Residue replacements in a nanobody against a DUF2383 domain-containing protein

The target was a DUF2383 domain-containing protein from Pseudoalteromonas: MQRSEKITDIIKVLKGGIDFYSDAKDNIDSNDVRTVFQNMIDEKHKAVTDLQPFAIEEQGEIETGSDTLVDVRKTYTKVMSAIKSNEEHTYIKHLEEVEDKVLEEFDDALEESQPPQCAQVLSQLRERMQICHDKMKALQEATS

The starting nanobody, numbered sequentially along its chain, was: EVQLVESGGGLVQAGGSLRLSCVASGITVSNAPLAWYRQPPGNERDWVATIIDGSVHYADSVKGRFTVSRDNAKNTLYLQMNSLEPEDTATYYCWDIVNNIWGQGTLVTVSS

Here is the predicted structure of the unmutated complex.
């Protein structure tokens, strides 16, 4: 049976996103934006949970890390800097870019030959992450 | 369970006005980020306006002509459309951003 691939990379990006939204949520004043950020956190937690069985297949254990991607620290700095500067459109734009990166990681994994159960879970979660992206795009439009 | 129901669409002459309603259940419109979108025939869905934290933001194409308001007693979001043009012809939808719930839409046709 072929092993799953690139699942740990997805988990790391998702966990990075959880950290970004959590810190941003705690440092902004908008109740409606905070509620959207909490929804992003919840969806990413569910996705991480659903992917851990396949991370075990890939690497022998669950994935707990959140800093594998080169751009993660750059994005975090941009988000927090924009929050400190009270630049709502700017930090929402950078968080929307996180959603683009999440979708890219799912697409990269779906291009691999995955076990059928893994491919099915990836496709379902990709659809949910597309909704997350669309919500952040709406916030970006509303703050421009 | 969240539901949104749009109404108020119809046929109107260019230069006319219409008011669309989006009646919500399962949420309170005063406490939710909500949006209006429209889908012209044969085209993709376009952003019209968003209300977030009590502030309304409009697409450039409708700014000054369209107004969003709420009636909290009726739990209803409104889109007042004035100075309508044939390019405004579309099915109009309201969207509950947090819950990802769309209404079924209401058709607006603007004749020249």
């Amino acid at each position: 049976m072929q092993r799953s691939e690139k699942i740990t990379d997805i988990i790391k990006v998702l966990k990075g996103g959880i950290d970004f939204y959590s810190d941003a949520k705690d440092n902004i004043d908008s109740n409606d934006v905070r509620t959207v950020f909490q929804n992003m956190i919840d969806e990413k937690h569910k996705a991480v949970t659903d992917l851990q069985p396949f991370a075990i297949e890939e690497q022998g254990e669950i994935e707990t890390g959140s800093d594998t991607l080169v751009d993660v620290r750059k994005t975090y700095t941009k988000v927090m800097s924009a929050i400190k500067s009270n630049e709502e459109h700017t930090y929402i734009k950078h968080l929307e870019e996180v959603e683009d990166k999440v979708l890219e990681e799912f697409d990269d994994a779906l291009e691999e030959s995955q076990p059928p159960q893994c491919a099915q879970v990836l496709s379902q979660l990709r659809e949910r992450m597309q909704i997350c992206h669309d919500k952040m795009k709406a916030l970006q439009e509303a703050t421009s | 369970e969240v539901q949104l129901v749009e109404s108020g669409g119809g046929l109107v002459q260019a230069g006319g006005s219409l008011r669309l309603s989006c009646v919500a259940s399962g949420i309170t419109v005063s406490n939710a980020p909500l949006a209006w979108y429209r889908q012209p025939p044969g085209n993709e869905r376009d952003w019209v306006a968003t209300i977030i934290d009590g502030s309304v933001h409009y697409a450039d194409s409708v700014k000054g002509r369209f107004t969003v308001s709420r009636d909290n007693a009726k739990n209803t979001l409104y889109l007042q459309m004035n100075s309508l043009e044939p390019e405004d012809t579309a099915t109009y939808y309201c969207w509950d951003i947090v819950n990802n719930i769309w209404g079924q839409g209401t058709l607006v046709t603007v004749s020249s």

All structures and outcomes here were computed, and none of these predictions was checked by experiment.

1. The first candidate combined A32L in CDR1 with D53E in CDR2, and it was predicted to be severely damaging. In the starting template, binder A32 only grazed target D32, whereas binder D53 hydrogen-bonded to target S30 and to the backbone of target D32. The candidate could not be placed reliably on the target. A longer glutamate may have overshot those partners, although the bulkier leucine could also have been responsible.

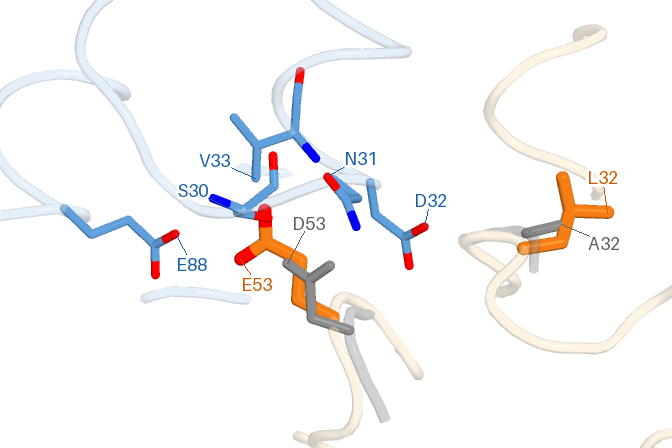
D53E and A32L, laid onto the earlier pose near target S30, N31, D32, V33 and E88, with old side chains gray, new ones orange and target residues blue. Here and below, any dashes link polar atoms that lie close in one sampled model; the text goes by what most predictions agree on, which may be fewer bonds.

2. P33V in CDR1, together with N100D in CDR3, outperformed the template in silico. Both positions kept their partners: binder residue 33 lay against target D32, and residue 100 against target I131. Binder W95 also gained contact with target D134. An aspartate might suit the neighbourhood of the positively charged target K135, but no salt bridge appeared, and neither replacement was tested alone. This candidate became the template.

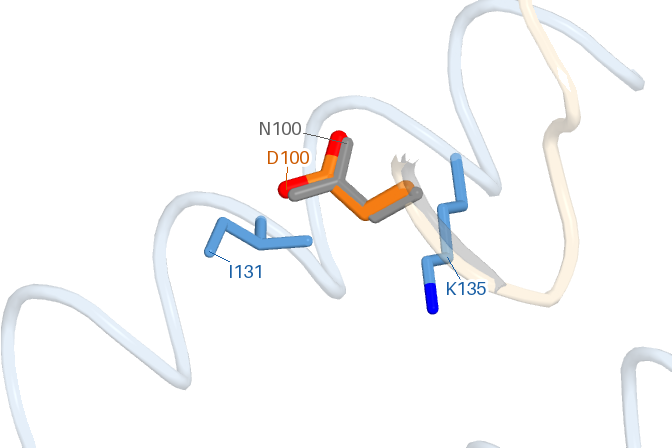
N100D beside target I131 and K135.

3. With T50S alone, in CDR2, the modelled interaction got much weaker. Binder T50 had rested against target A142, and with serine there the prediction no longer settled on a dependable complex. Serine keeps the hydroxyl of threonine but lacks its methyl group, which suggested that this small branch mattered, either for covering the alanine or for holding the local shape of the binder.

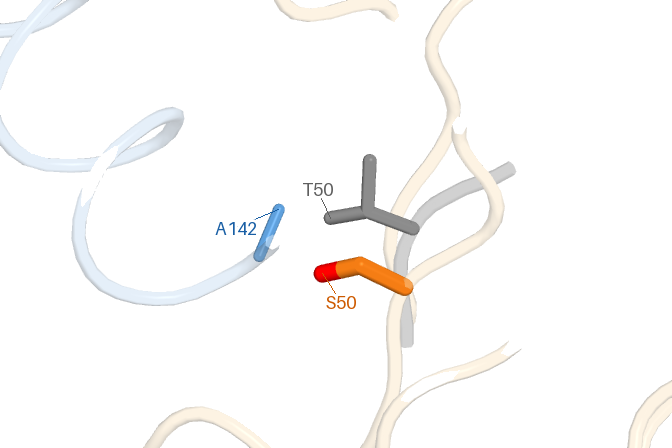
T50S next to target A142.

4. The pair V33L and V98I was predicted to be highly beneficial. Binder L33 stayed against target D32. In CDR3, I98 kept the valine's contact with target T35 and its backbone hydrogen bond to target K135, and it now reached target V36 too. Binder D53 added a hydrogen bond to the backbone of target N31. Each replacement added one carbon, plausibly filling the interface more snugly, though their shares could not be separated. Both were carried forward in the new template.

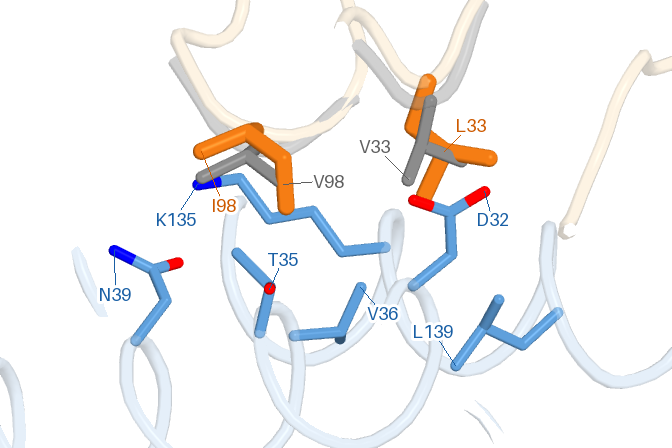
V98I and V33L among target D32, T35, V36, N39, K135 and L139.

5. Next came I52R in CDR2 with I98L, a candidate far inferior by the score. Binder I52 had only brushed target D32, V33 and L139. The arginine formed salt bridges with target D32 and E88, hydrogen-bonded to S30 and touched A142, while binder I97 gained target A138. However, binder D53 lost its hold on target S30, binder L33 left target D32, and L98 no longer reached target V36. The new charge pairs apparently did not make up for the contacts that went missing.

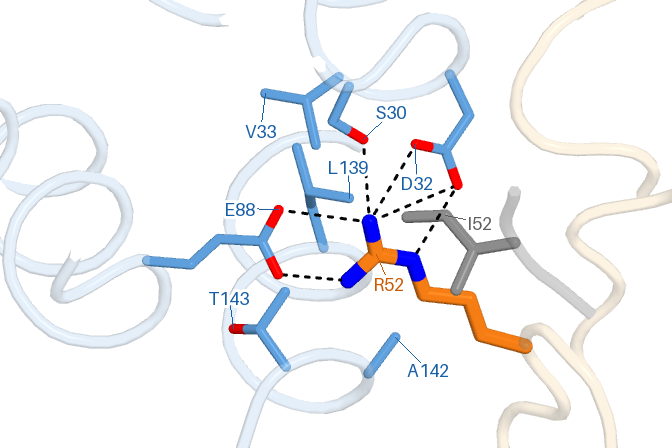
I52R with target S30, D32, V33, E88, L139, A142 and T143.

6. I52K and D53T together underperformed the template by a wide margin in silico. The lysine made a salt bridge to target E88, but T53 had none of the aspartate's hydrogen bonds and only skimmed target D32. Binder L33 again lost target D32, and framework residue W47 lost target A142, although binder I97 and D100 picked up target A138 and K135, respectively. Removing an acid from beside the acidic target D32 might have looked attractive, yet its hydrogen bonds were probably worth more than any relief from repulsion.

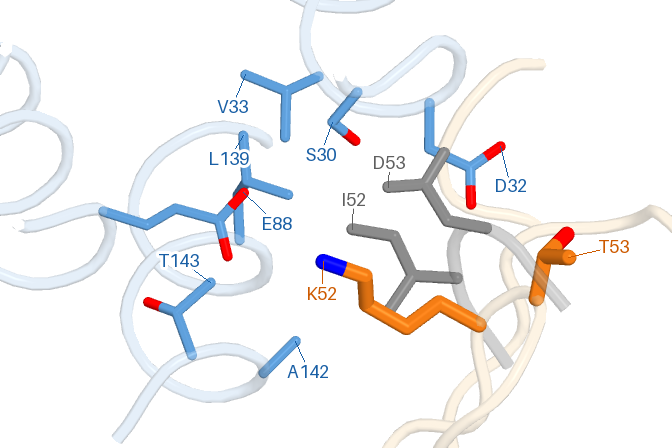
I52K and D53T with target S30, D32, V33, E88, L139, A142 and T143.

7. Combining I51E in CDR2 with I97L in CDR3 was predicted to be strongly deleterious. Binder residue 51 stayed at the fringe of target D32. L97 kept the isoleucine's contact with target K135, and added both a backbone hydrogen bond to it and contact with target V36. These contacts did not explain the outcome. An extra negative charge near target D32, or a disturbance within the nanobody, remained a possibility.

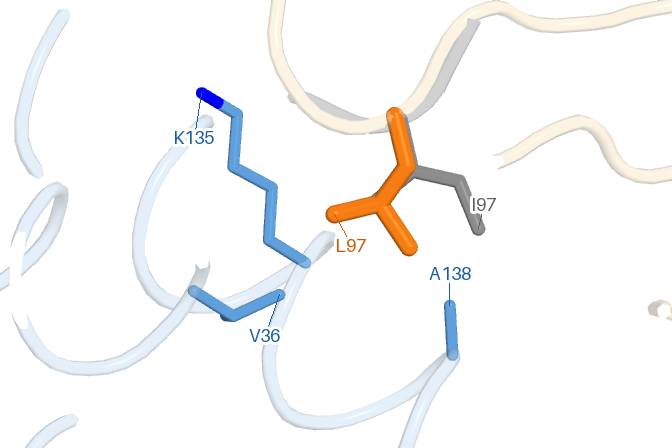
I97L near target V36, K135 and A138.

8. The modelled interaction became far weaker when CDR3 received W95Y and I98S. In the template, binder W95 spread across target D134, K135 and A138, and I98 covered target T35 and V36. No trustworthy arrangement emerged for the candidate. Both replacements shrank a largely nonpolar side chain and introduced a hydroxyl, so they probably left these helical surfaces less well covered, but either could have caused the decline.

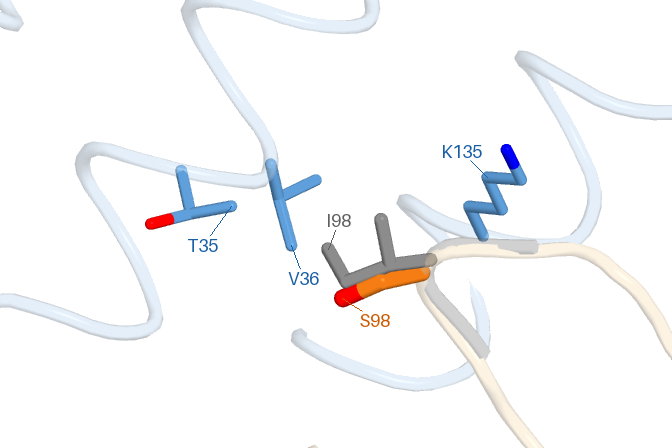
I98S, laid onto the earlier pose, near target T35, V36 and K135.

9. T50I paired with W95L was predicted to be very damaging. The position of the nanobody became uncertain, leaving no new contacts to interpret. Leucine is hydrophobic but cannot reproduce the broad, flat ring that had spanned target D134, K135 and A138. Isoleucine, meanwhile, put more bulk and no hydroxyl against target A142. Taken with T50S, this hinted that binder position 50 needed a close fit, although the lost tryptophan could have accounted for the whole effect.

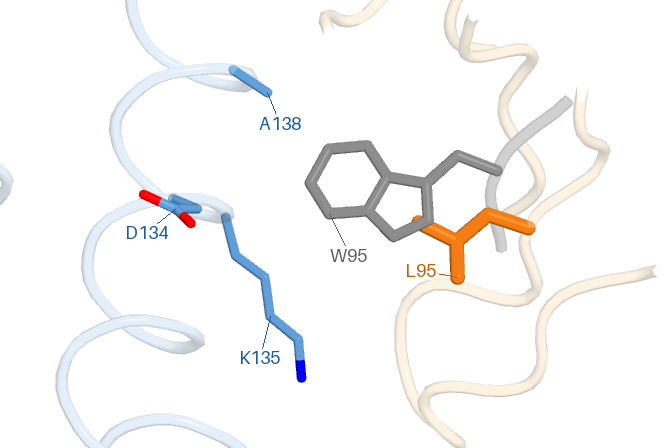
W95L beside target D134, K135 and A138.

10. A candidate carrying I52V and D53S was markedly inferior by the score. It too lacked a credible docking geometry. Valine shortened a side chain that already made only slight contact with the target, and serine removed the carboxylate from the binder residue that had hydrogen-bonded to target S30, N31 and D32. Glutamate, threonine and serine at position 53 had now all accompanied large declines, which pointed to a need for aspartate, though each had come with a second replacement.

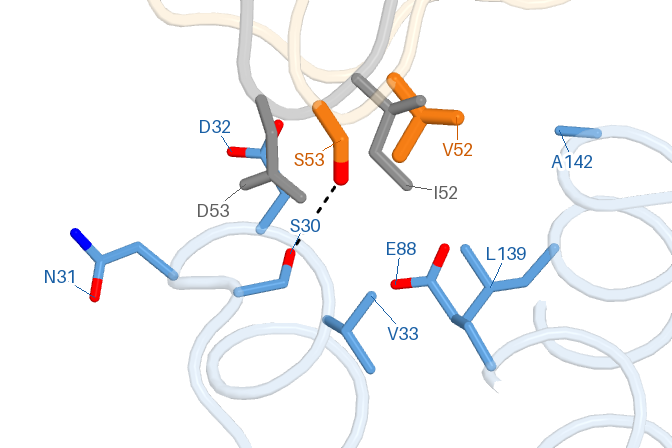
D53S and I52V with target S30, N31, D32, V33, E88, L139 and A142.

11. The CDR3 replacements I98L and D100S underperformed in silico. Binder L98 retained target T35 and the backbone hydrogen bond to K135, but touched N39 instead of V36. S100 made only glancing contact with target I131 and K135, whereas the aspartate had sat against I131. Binder I97 gained target A138, and W95 lost target K135. Leucine at 98 had now missed target V36 twice, suggesting that the branching of isoleucine suited this spot better, though the smaller serine may also have contributed.

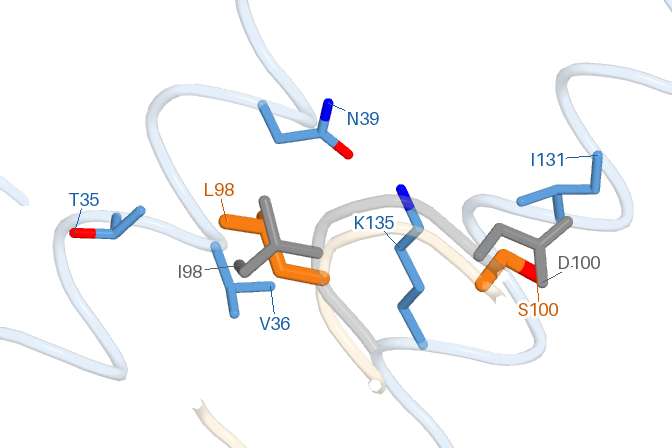
I98L and D100S near target T35, V36, N39, I131 and K135.

12. L33H with D100G was predicted to be highly deleterious. The template's L33 and D100 had leaned on target D32 and I131, respectively, and the candidate yielded no convincing complex. Histidine put a polar ring in place of an aliphatic chain, while glycine removed a side chain altogether and may have loosened CDR3. The two effects could not be told apart.

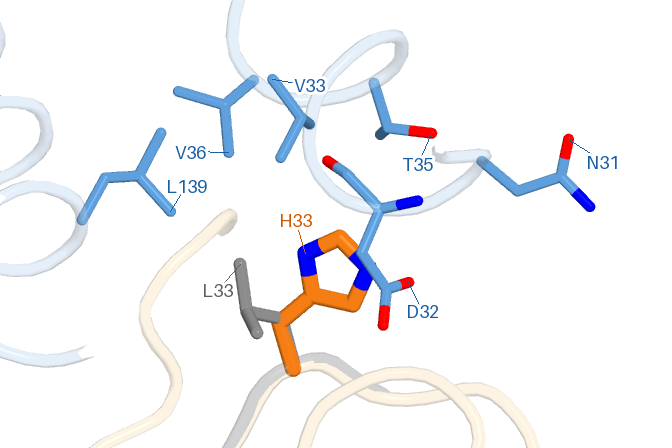
L33H, laid onto the earlier pose, near target N31, D32, V33, T35, V36 and L139.

13. The single replacement D100E made the modelled interaction weaker. Binder E100 kept the contact with target I131, added one with K135, and formed salt bridges to both R128 and K135. Its longer reach also brought it close to the negatively charged target E43. That repulsion, along with the cost of ordering a more flexible side chain, may have outweighed the new charge pairs.

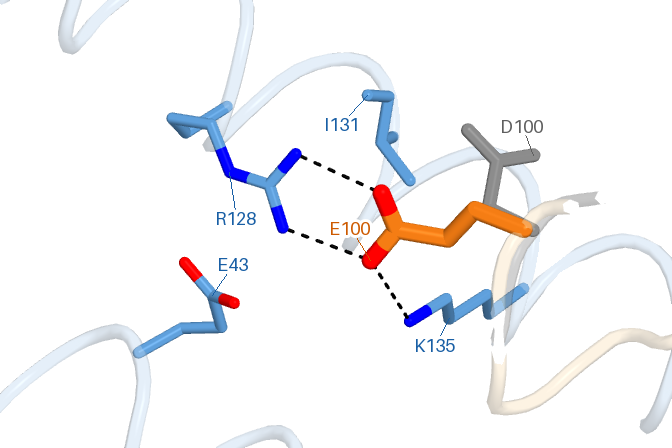
D100E among target E43, R128, I131 and K135.

14. I52L, on its own, was predicted to be advantageous. Where binder I52 had merely skirted target D32, V33 and L139, the leucine settled against D32. The two side chains have the same size and no charge, so the benefit most likely came from shape, with the branch moved one carbon farther from the backbone. Unlike the candidates with arginine or lysine here, this one kept the surrounding contacts, and it became the template.

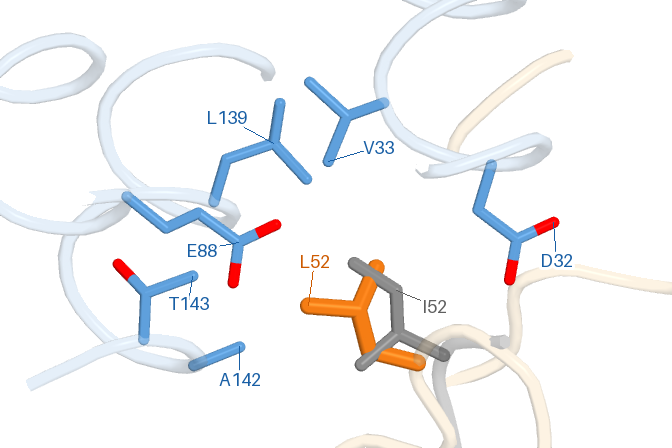
I52L with target D32, V33, E88, L139, A142 and T143.

15. The candidate with L33E fell far below the template in silico. Binder L33 had lain against target D32, and with glutamate no binding mode could be assigned with confidence. The likely reason was that a negative charge had been placed beside an acidic target residue, at a site that had accommodated the nonpolar proline, valine and leucine.

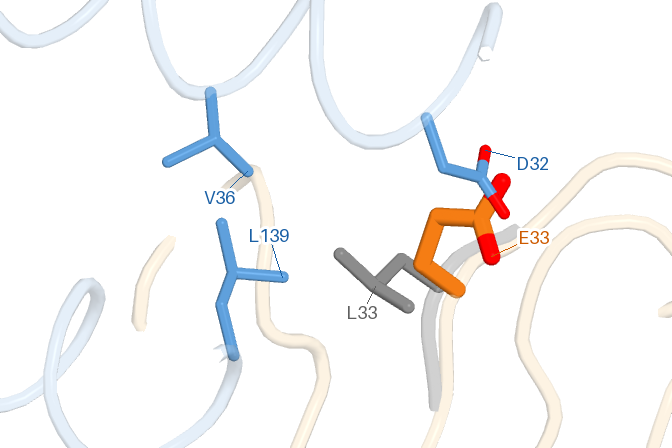
L33E, laid onto the earlier pose, near target D32, V36 and L139.

16. L33A was inferior by the score. The alanine still touched target D32, and binder L52 gained target L139, but binder I98 lost target V36. The decline was smaller than with glutamate, consistent with a site that accepted a small nonpolar group more readily than an acid. The bulk of leucine may have helped to seat the neighbouring loops against the target.

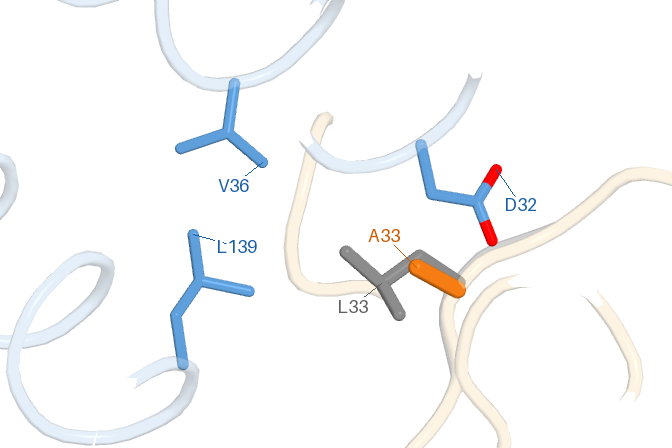
L33A near target D32, V36 and L139.

17. I51N was predicted to be neutral, and the template was retained. Isoleucine and asparagine alike made only marginal contact with target D32, so the side chain at binder position 51 seemed to contribute little to the interface. Tolerance of an uncharged polar residue did not settle whether the glutamate or its partner I97L had been at fault in candidate 7.

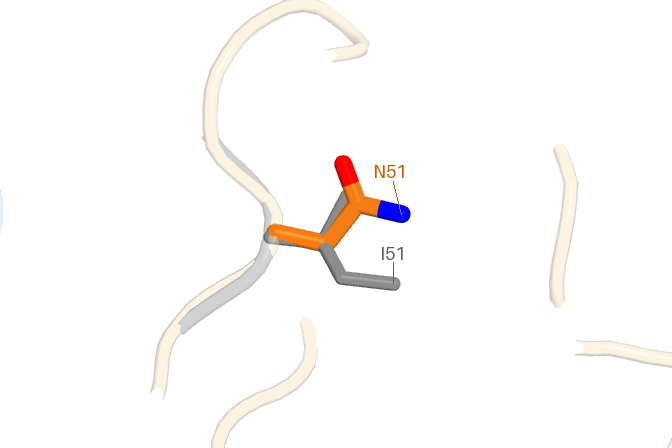
I51N, with no target residue close enough to be drawn.

The best design overall was candidate 14, which differed from the start by P33L, I52L, V98I and N100D. It was far superior to the starting nanobody by the score, and its interface was predicted with confidence. Its sequence was: EVQLVESGGGLVQAGGSLRLSCVASGITVSNALLAWYRQPPGNERDWVATILDGSVHYADSVKGRFTVSRDNAKNTLYLQMNSLEPEDTATYYCWDIINDIWGQGTLVTVSS

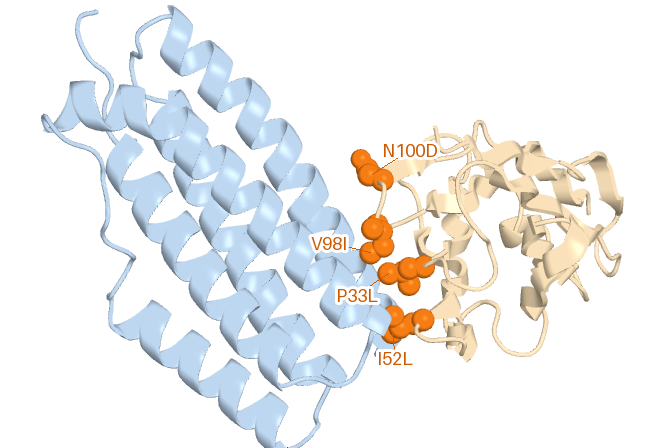
The whole final complex, with the target pale blue, the binder pale orange and the side chains that differ from the start as orange spheres.

On this largely helical site, the predictions favored closely fitting nonpolar side chains around a few well-placed hydrogen bonds. At target S30 to D32, they favored aspartate at binder position 53 for its hydrogen bonds, despite the nearby acids D32 and E88, with leucines at binder positions 33 and 52 against target D32. In CDR3, they favored the broad ring of W95 over target D134, K135 and A138, I97 against K135, I98 reaching both T35 and V36, and the short acid D100 beside I131. Target E141 and A142 were held by binder T50, the framework residue W47, and hydrogen bonds from Y37 and H57; of these four, only T50 was varied.

The single replacements argued against an acid or a very small residue at binder position 33, serine at 50 and a longer acid at 100, while position 51 tolerated asparagine. Less certainly, the paired replacements argued against long basic side chains at 52, giving up D53 or W95, and leucine or serine at 98. Every candidate that added a salt bridge underperformed in silico, so the predictions favored preserving the existing fit over reaching for the target's charges.